The target, an ester cyclase from Actinomycetota: MSPEELRALVRRHIEAGFNLGDWTVCQETLADDYTAFYGADGEANVGRDEYVKACRFLRKSFPDVNITIEDLVVEGDKVVMRYTERGTLTGRGFLGIEPEGQAYAKPGTTVYRVADGRLAESWGVEDTLGWFRQLGKVPDLG

The starting nanobody, numbered sequentially rather than by an antibody scheme: EVQLVESGGGVVQPGGSLRLSCVASRIVFGLSLMAWYRQTPGNQRDWLATIVVGVPPLYADSVKGRFTVSRDNAKNTVYLQMNSLRPEDTALYYCRDEWFDYWGQGTLVTVSS

Modelled complex:
């Protein structure tokens, strides 16, 4: 795939899938064995179906959740997406927080590996501490 | 799908300690937010603590300093260590996967003389 085609795949997954709540598009852009990794050395991971389910459940709490793609950087079979996720807590309560319209902006970076025209793996880092602070939770930094 | 099973509840005296366990049938943790809640009769479930990858645990003020949440990924288990227990801690204790909205059946903790 050309760099343009690699960028278009990620835009389709995020903008046509996730941002619009089109879970068919979201799932179709992921390989059958897609794995998302988080944490050091990939100790935390999710498969395709659980990843899509998590995205759907996020919208139950934040019906307006939206990802703005800030950068897409292509090298070989990898696309690095720098993004900002935004949402407003107006749906299901979350972390013991009642929905009162609490808004957040959560920056993150995801590295995707592409294989056979689909997203095959991802490695993500995001500002989860900042997210909780904006929702009114103060972690025990003890 | 994920099943959550709590255990470790029982009867203890005030000032005592208990460790609750929550075993998941499958743990997928890049996105998981595992939490502990408790419920007394006639009241809604109260959030107690949350553990997630890459962030220090969150605690409700009512239990901060007395309760500690931890996880063992090899055993697919989340723990709630409860110290300095008080009669007010008597409740049915639940674990929850916040992302997938799965709840366990609960384990009863009774703190009495």
């Amino acid at each position: 795939m050309s760099p343009e085609e690699l960028r278009a795949l990620v835009r389709r997954h995020i903008e046509a899938g996730f941002n619009l709540g089109d879970w068919t598009v979201c799932q179709e852009t992921l390989a059958d064995d897609y794995t998302a990794f988080y944490g050091a050395d990939g100790e935390a991971n999710v498969g395709r179906d659980e990843y899509v389910k998590a995205c759907r459940f996020l919208r139950k709490s934040f019906p307006d959740v939206n990802i703005t793609i800030e950068d897409l950087v292509v090298e070989g079979d990898k696309v690095v997406m720098r993004y900002t996720e935004r949402g407003t807590l107006t749906g299901r309560g979350f972390l013991g927080i009642e929905p009162e319209g609490q808004a957040y902006a959560k920056p993150g970076t995801t590295v995707y590996r592409v294989a056979d025209g689909r997203l095959a793996e991802s490695w993500g880092v995001e500002d989860t501490l900042g997210w909780f602070r904006q929702l009114g939770k103060v972690p025990d930094l003890g | 799908e994920v099943q959550l099973v709590e255990s470790g509840g029982g009867v203890v005296q005030p000032g005592g300690s208990l460790r609750l366990s929550c075993v998941a049938s499958r743990i997928v943790f890049g996105l998981s937010l595992m939490a502990w809640y408790r419920q007394t009769p006639g009241n809604q479930r109260d959030w107690l603590a949350t553990i997630v990858v890459g962030v220090p645990p969150l605690y409700a003020d009512s239990v901060k300093g007395r309760f500690t949440v931890s996880r063992d990924n090899a055993k697919n288990t989340v723990y709630l260590q409860m110290n300095s227990l008080r009669p007010e801690d008597t409740a049915l204790y639940y674990c929850r996967d916040e992302w997938f909205d799965y709840w366990g059946q609960g384990t009863l903790v009774t703190v009495s003389s």

The target's site combines a hydrophobic patch (F94, L95, I97, W131, F132), a helix bearing E50, K53, A54 and F57, and a stretch from Y38 to V46. All structures and binding effects here are computed, not measured. Swaps always refer to the binder, and each mutant is built on and compared with the current lead, initially the starting nanobody.

What does G30V+W99F do? G30 in CDR1 grazes target Y38, A44 and N45, while W99 in CDR3 packs against target L58 and W131.

Prediction: The effect is neutral, and the lead stands. V30 reaches target V46 and F99 keeps both partners, so a smaller aromatic ring seems adequate there.

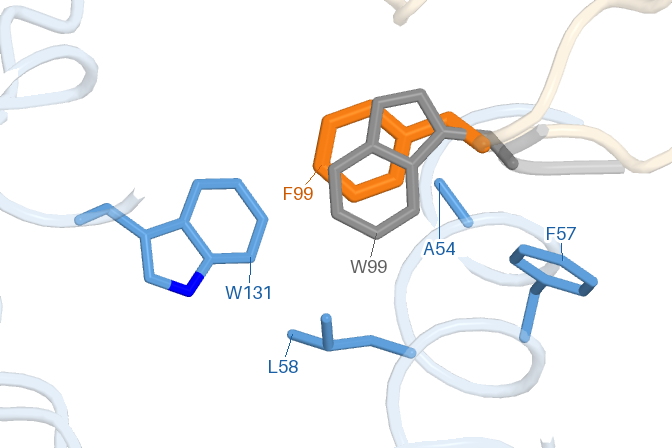
W99F near target L58 and W131, with the old side chain gray, the new one orange and target residues blue. Only one of the repeated predictions is pictured each time, with dashes for its possible hydrogen bonds; the text counts only contacts that most of the models share.

How does G30D+L58F+E98G fare? Besides G30, this replaces CDR2's L58, which rests on target F132, V138 and P139, and CDR3's E98, which lies against target L95.

Prediction: The effect is positive, making this the current lead. The pose shifts, F58 meets target I97, F132 and K137, and binder W47 and T50 hydrogen-bond to the target's L95 backbone. D30 and G98 make little contact, and binder D101 loses its salt bridge to target R92. Adding a ring and removing a charge plausibly suit the hydrophobic patch, though neither is tested alone.

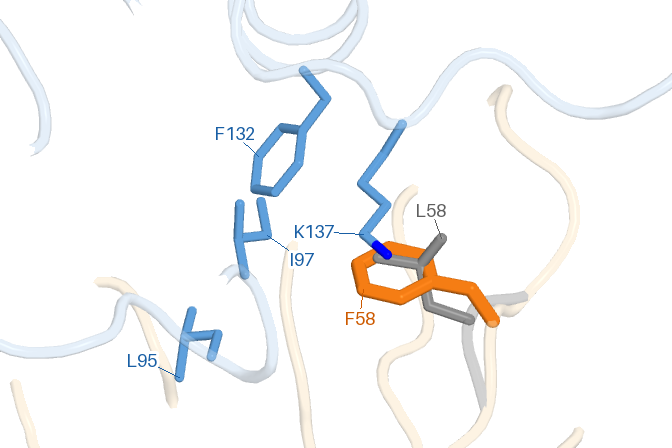
L58F beside target I97, F132 and K137, with the old binder overlaid on the new pose.

What about F58Y+G98Y? F58 sits against target I97, F132 and K137, and G98 only brushes target F57 and L95.

Prediction: The effect is neutral. Y58 keeps the ring's contacts and hydrogen-bonds to the target's L95 backbone. Y98 packs against target F57, F94 and L95 and bonds to S61. Both rings apparently fit, but bring no net gain.

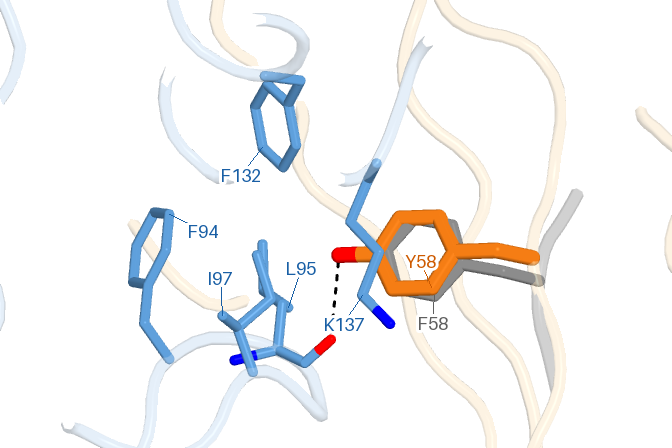
F58Y among target L95, I97, F132 and K137.

What follows from F58L+F100N? F58 occupies the hydrophobic patch, and CDR3's F100 covers target Y38, V46 and A54.

Prediction: The effect is strongly negative, and no reliable pose emerges. Shrinking one hydrophobic anchor while making another polar may leave too little to hold the binder in place.

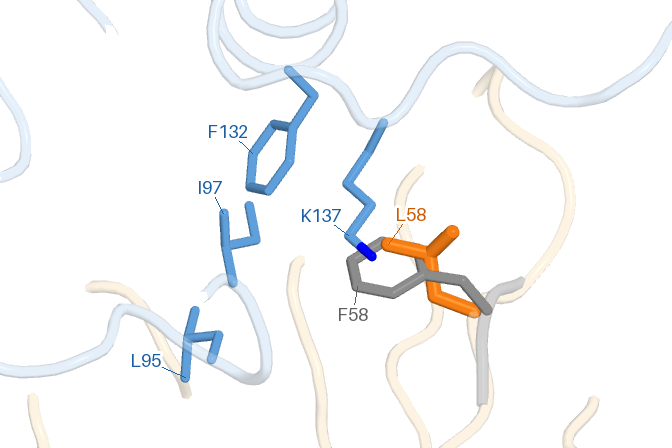
F58L near target I97 and F132, with the mutant overlaid on the lead's pose.

How does V28H+V53T compare? V28 in CDR1 skims target E43 and A44, and V53 in CDR2 has no lasting contact.

Prediction: A positive effect makes this the current lead. H28 packs against target E43 and hydrogen-bonds to it, while T53 stays clear. Binder R26 also gains a salt bridge to target E50. Histidine may suit this acidic loop better than valine, although T53 could contribute indirectly.

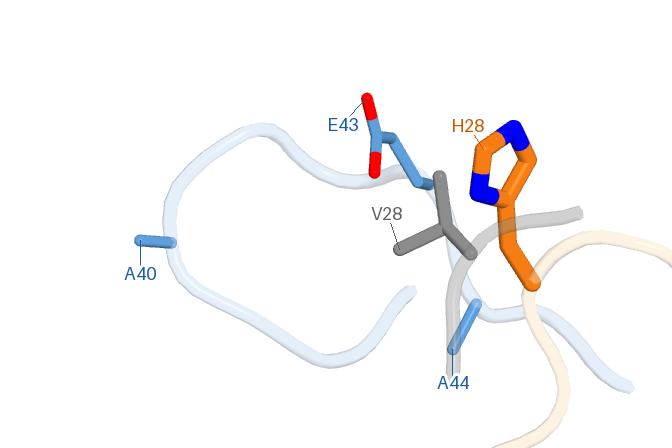
V28H beside target E43 and A44.

What happens with F58P+F100L? F58 contacts target I97, F132 and K137. F100 covers target Y38, V46 and A54, and its backbone bonds to K53.

Prediction: The effect is large and negative. P58 retains only target K137, and binder V55 leaves target F132. L100 still packs, against target V46, E50 and A54, so the emptied hydrophobic patch is the likelier cause.

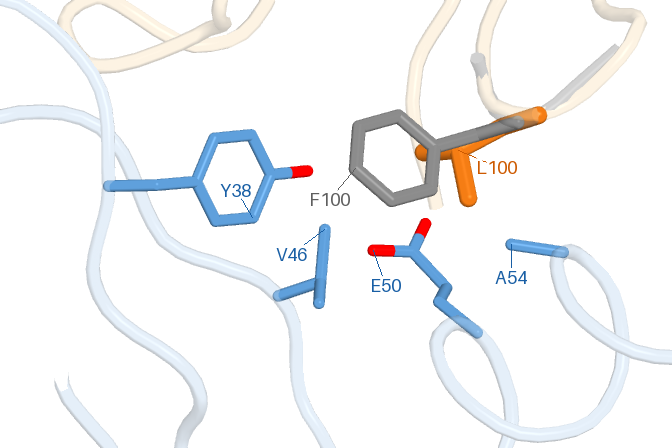
F100L near target Y38, V46, E50 and A54.

Where does L33M+G98D lead? CDR1's L33 lies against target L95 and F132, while G98 grazes target F57, F94 and L95.

Prediction: The effect is negative. M33 trades target F132 for W131. D98 hydrogen-bonds to the target's L95 backbone, but binder W47 loses its own bond there. A carboxylate among hydrophobic residues may cost more than its bond repays.

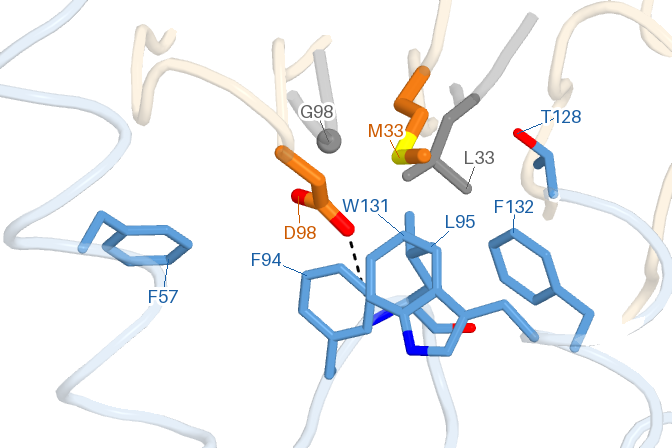
L33M+G98D near target F57, L95, W131 and F132.

What does P56D+F58V change? CDR2's P56 rests on target P139, and F58 on target I97, F132 and K137.

Prediction: This mutant has a strongly negative effect. D56 keeps target P139, but V58 holds only K137, and binder V55 again leaves target F132. Valine is probably too short to replace the ring.

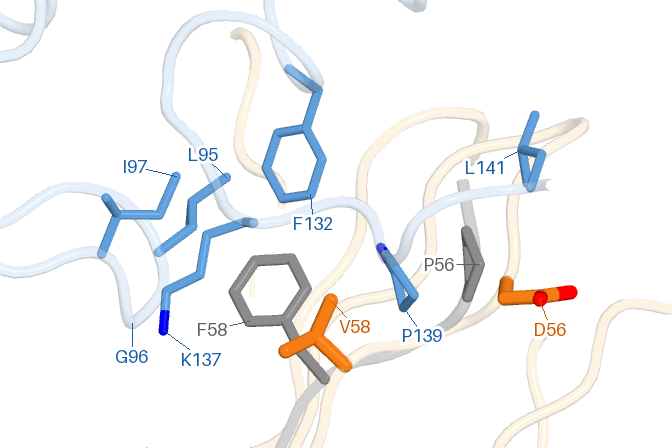
P56D+F58V near target I97, F132, K137 and P139.

How about G98S+D101E? G98 lightly touches the target around L95, and CDR3's D101 lies against target F57.

Prediction: The effect is negative by a wide margin. S98 packs against target L95, and E101 adds a salt bridge to target R92. However, binder W47 loses its bond to target L95, and binder R96 comes off target F57 and L95. Those losses may outweigh the new charge pair.

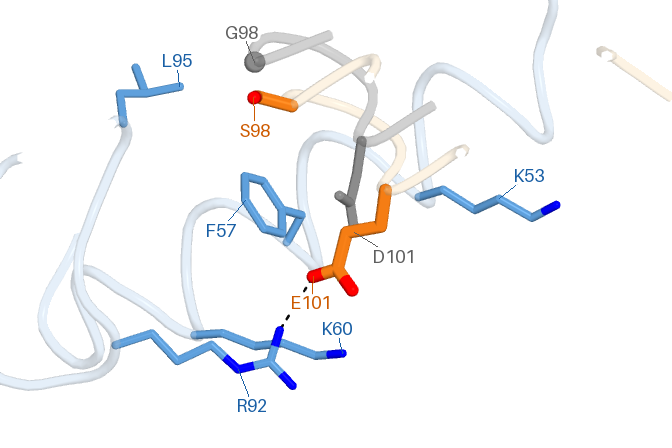
G98S+D101E near target F57, R92 and L95.

What comes of F29Y+F100I? CDR1's F29 has no stable contact, while F100 covers target Y38, V46 and A54.

Prediction: The effect is positive, and this mutant becomes the current lead. Y29 just reaches target A44. I100 keeps target V46 and A54, while binder D30 takes over the contact with Y38. A compact hydrophobic side chain evidently suffices at 100, but the contacts do not clearly explain the gain.

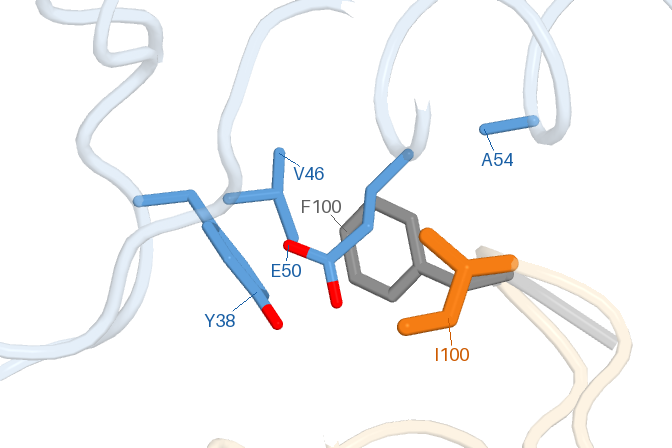
F100I near target Y38, V46 and A54.

What does F58V+I100F do? F58 meets target I97, F132 and K137, and I100 meets target V46 and A54.

Prediction: A large negative effect follows. F100 regains target Y38, but V58 loses I97 and F132. Since earlier leads carried F100, the valine is the main suspect.

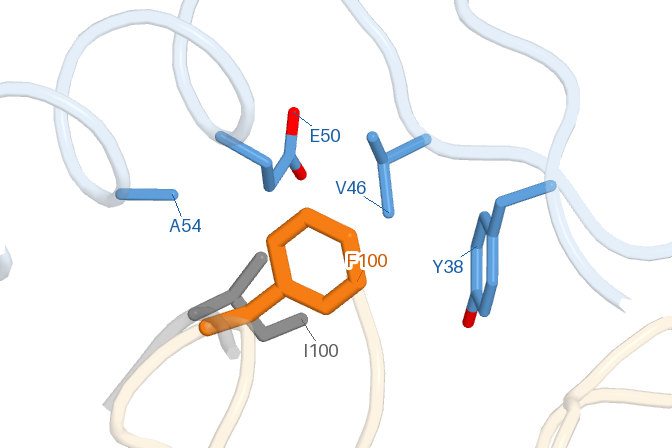
I100F near target Y38, V46 and A54.

How does F58A+G98Q+W99Q fare? All three face the hydrophobic patch: F58 at target I97 and F132, G98 loosely at L95, and W99 at W131.

Prediction: The effect is strongly negative, with no dependable pose. Removing two aromatic rings and adding polar amides probably leaves this surface poorly matched.

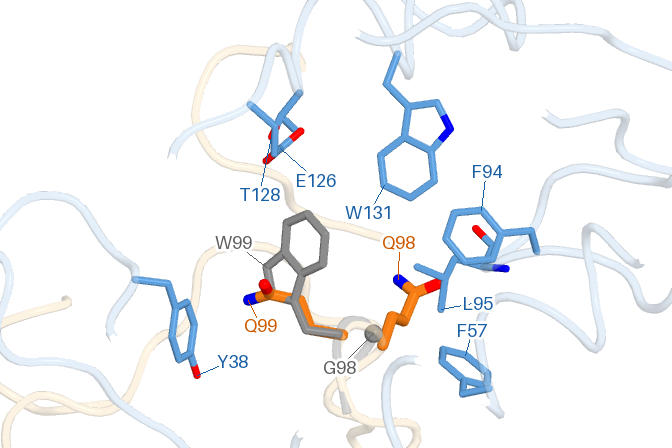
G98Q+W99Q near target F57, L95 and W131, with the mutant overlaid on the lead's pose.

What about A35S+F58M? Binder A35 grazes target L95, and F58 packs against target I97, F132 and K137.

Prediction: The effect is large and negative. S35 remains marginal. M58 keeps target F132 and K137 but misses I97, and binder W47 and T50 both lose their bonds to target L95. A flexible chain may brace this region less well than a flat ring.

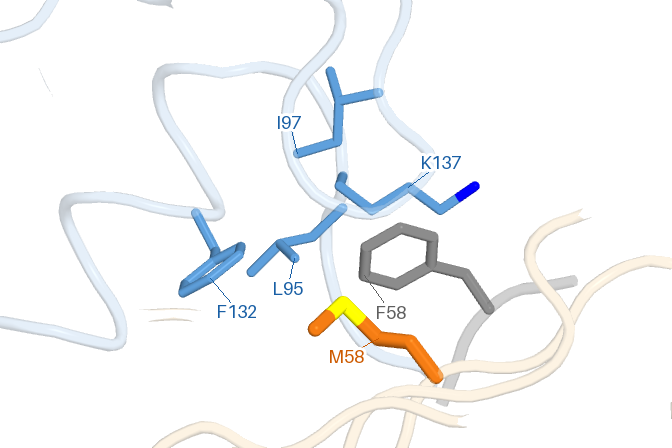
F58M among target L95, I97, F132 and K137.

What happens with F58I+G98E? F58 spans target I97, F132 and K137, while G98 skims target F57, F94 and L95.

Prediction: The effect is strongly negative. I58 exchanges target I97 for P139, E98 lies against target L95, and binder W47 loses its backbone bond there. Both the missing ring and the added charge could be responsible.

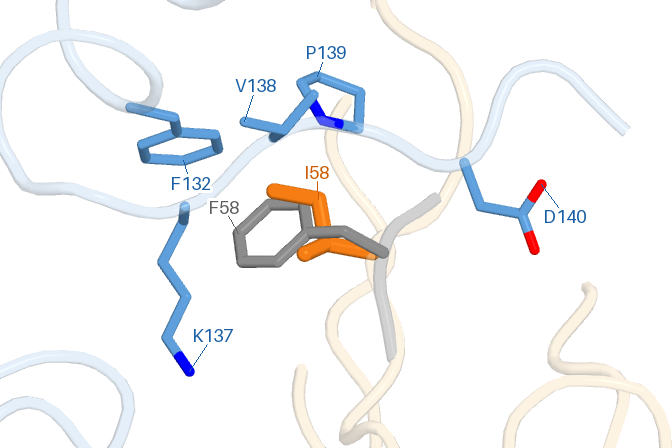
F58I near target F132, K137 and P139, with the old binder overlaid on the new pose.

How does L33I+F58L compare? L33 and F58 share target F132, with L33 also touching target L95 and F58 touching target I97 and K137.

Prediction: This pair has a large negative effect. I33 makes only glancing contacts, L58 misses target I97, and binder V55 leaves target F132. Both swaps preserve hydrophobicity, which suggests that shape matters too.

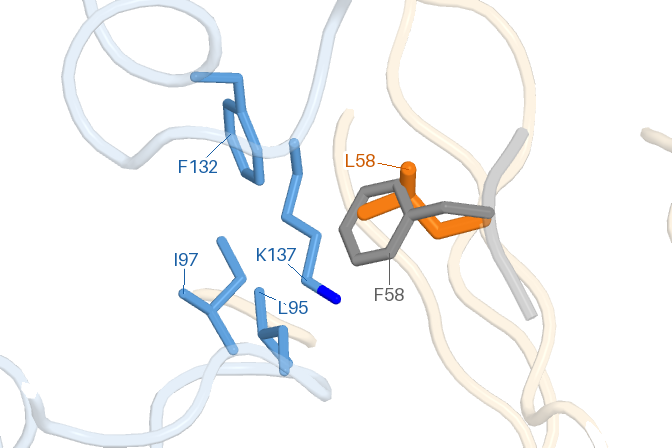
F58L among target L95, I97, F132 and K137.

What follows from Y29A+V52H? Y29 brushes target A44, and CDR2's V52 rests on target F132.

Prediction: The effect is strongly negative. A29 still brushes target A44, while H52 keeps target F132 and hydrogen-bonds to T128. The contacts do not explain the drop. Burying a polar ring, or losing Y29's support for its own loop, might be costly.

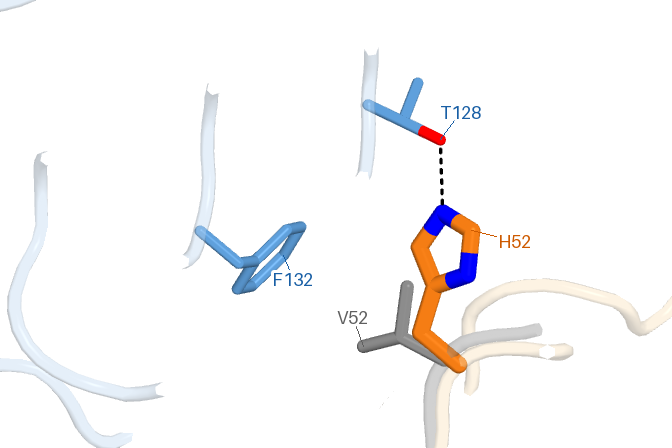
V52H beside target T128 and F132.

What does L33F+P56Y+D101G change? L33 packs against target L95 and F132, P56 grazes target K137 and P139, and D101 lies on target F57.

Prediction: The effect is neutral. F33 moves to target T128 and W131, Y56 makes no lasting contact, and G101 hardly reaches target F57. Binder W99 loses target W131, while binder E1 gains a salt bridge to target K53. Gains and losses may cancel.

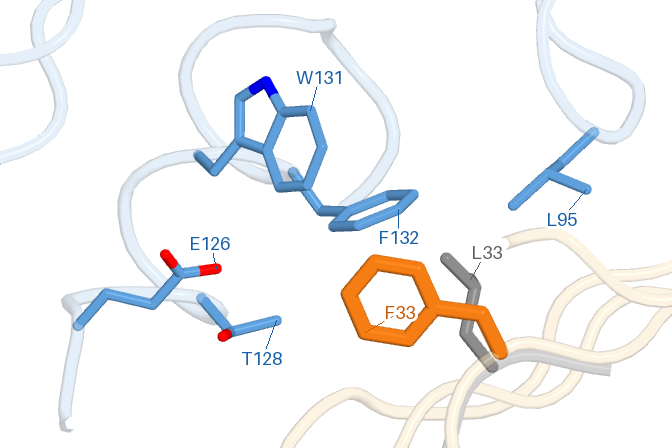
L33F near target L95, T128, W131 and F132.

How does R26Y+R96E fare? CDR1's R26 forms a salt bridge with target E50 and bonds to the target's N45 backbone. CDR3's R96 lies against target F57.

Prediction: The effect is large and negative. The pose shifts, Y26 has no stable contact, E96 makes only faint ones, and binder F58 loses target I97. The arginines may help position the binder, though their roles cannot be separated.

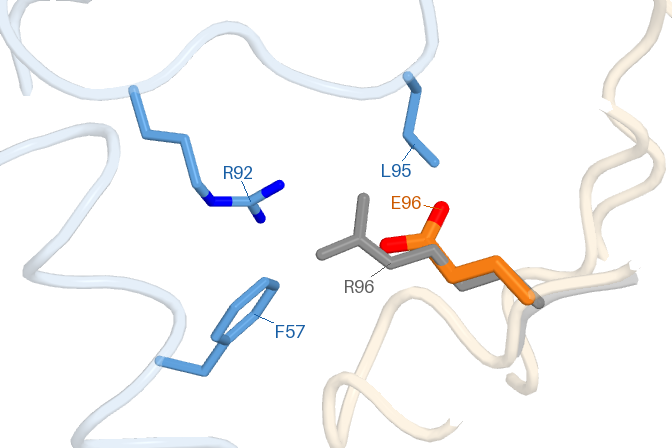
R96E near target F57, R92 and L95.

The best design carries V28H+F29Y+G30D+V53T+L58F+E98G+F100I. It is predicted to be far better than the start, with a confidently modelled interface.

Its sequence: EVQLVESGGGVVQPGGSLRLSCVASRIHYDLSLMAWYRQTPGNQRDWLATIVTGVPPFYADSVKGRFTVSRDNAKNTVYLQMNSLRPEDTALYYCRDGWIDYWGQGTLVTVSS

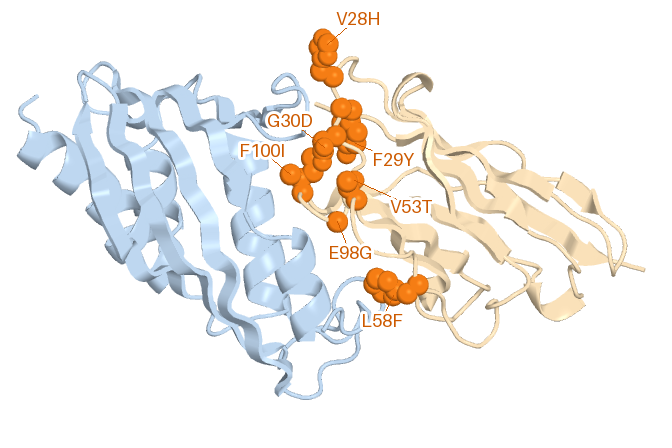
The final complex, with the target pale blue, the binder pale orange and side chains that differ from the start as orange spheres.

Against this target, the predictions most consistently favor an aromatic ring at binder position 58, reaching target I97, F132 and K137. Phenylalanine serves and tyrosine appears tolerated. Every mutant that puts a nonaromatic residue in its place scores far worse, although each also carries another swap. Around that ring, the models favor hydrophobic side chains at binder 33, 52 and 55, an aromatic at 99, and hydrogen bonds from binder W47 and T50 to the target's L95 backbone.

Elsewhere, they favor isoleucine at binder 100 against target V46 and A54, histidine at 28 beside target E43, and keeping arginine at 26 and 96, facing target E50 and F57 respectively. Glycine or tyrosine is accommodated at 98. They argue against acidic or smaller polar side chains there, against polar replacements at 52, 99 or 100, and against trading established packing for one new hydrogen bond or salt bridge.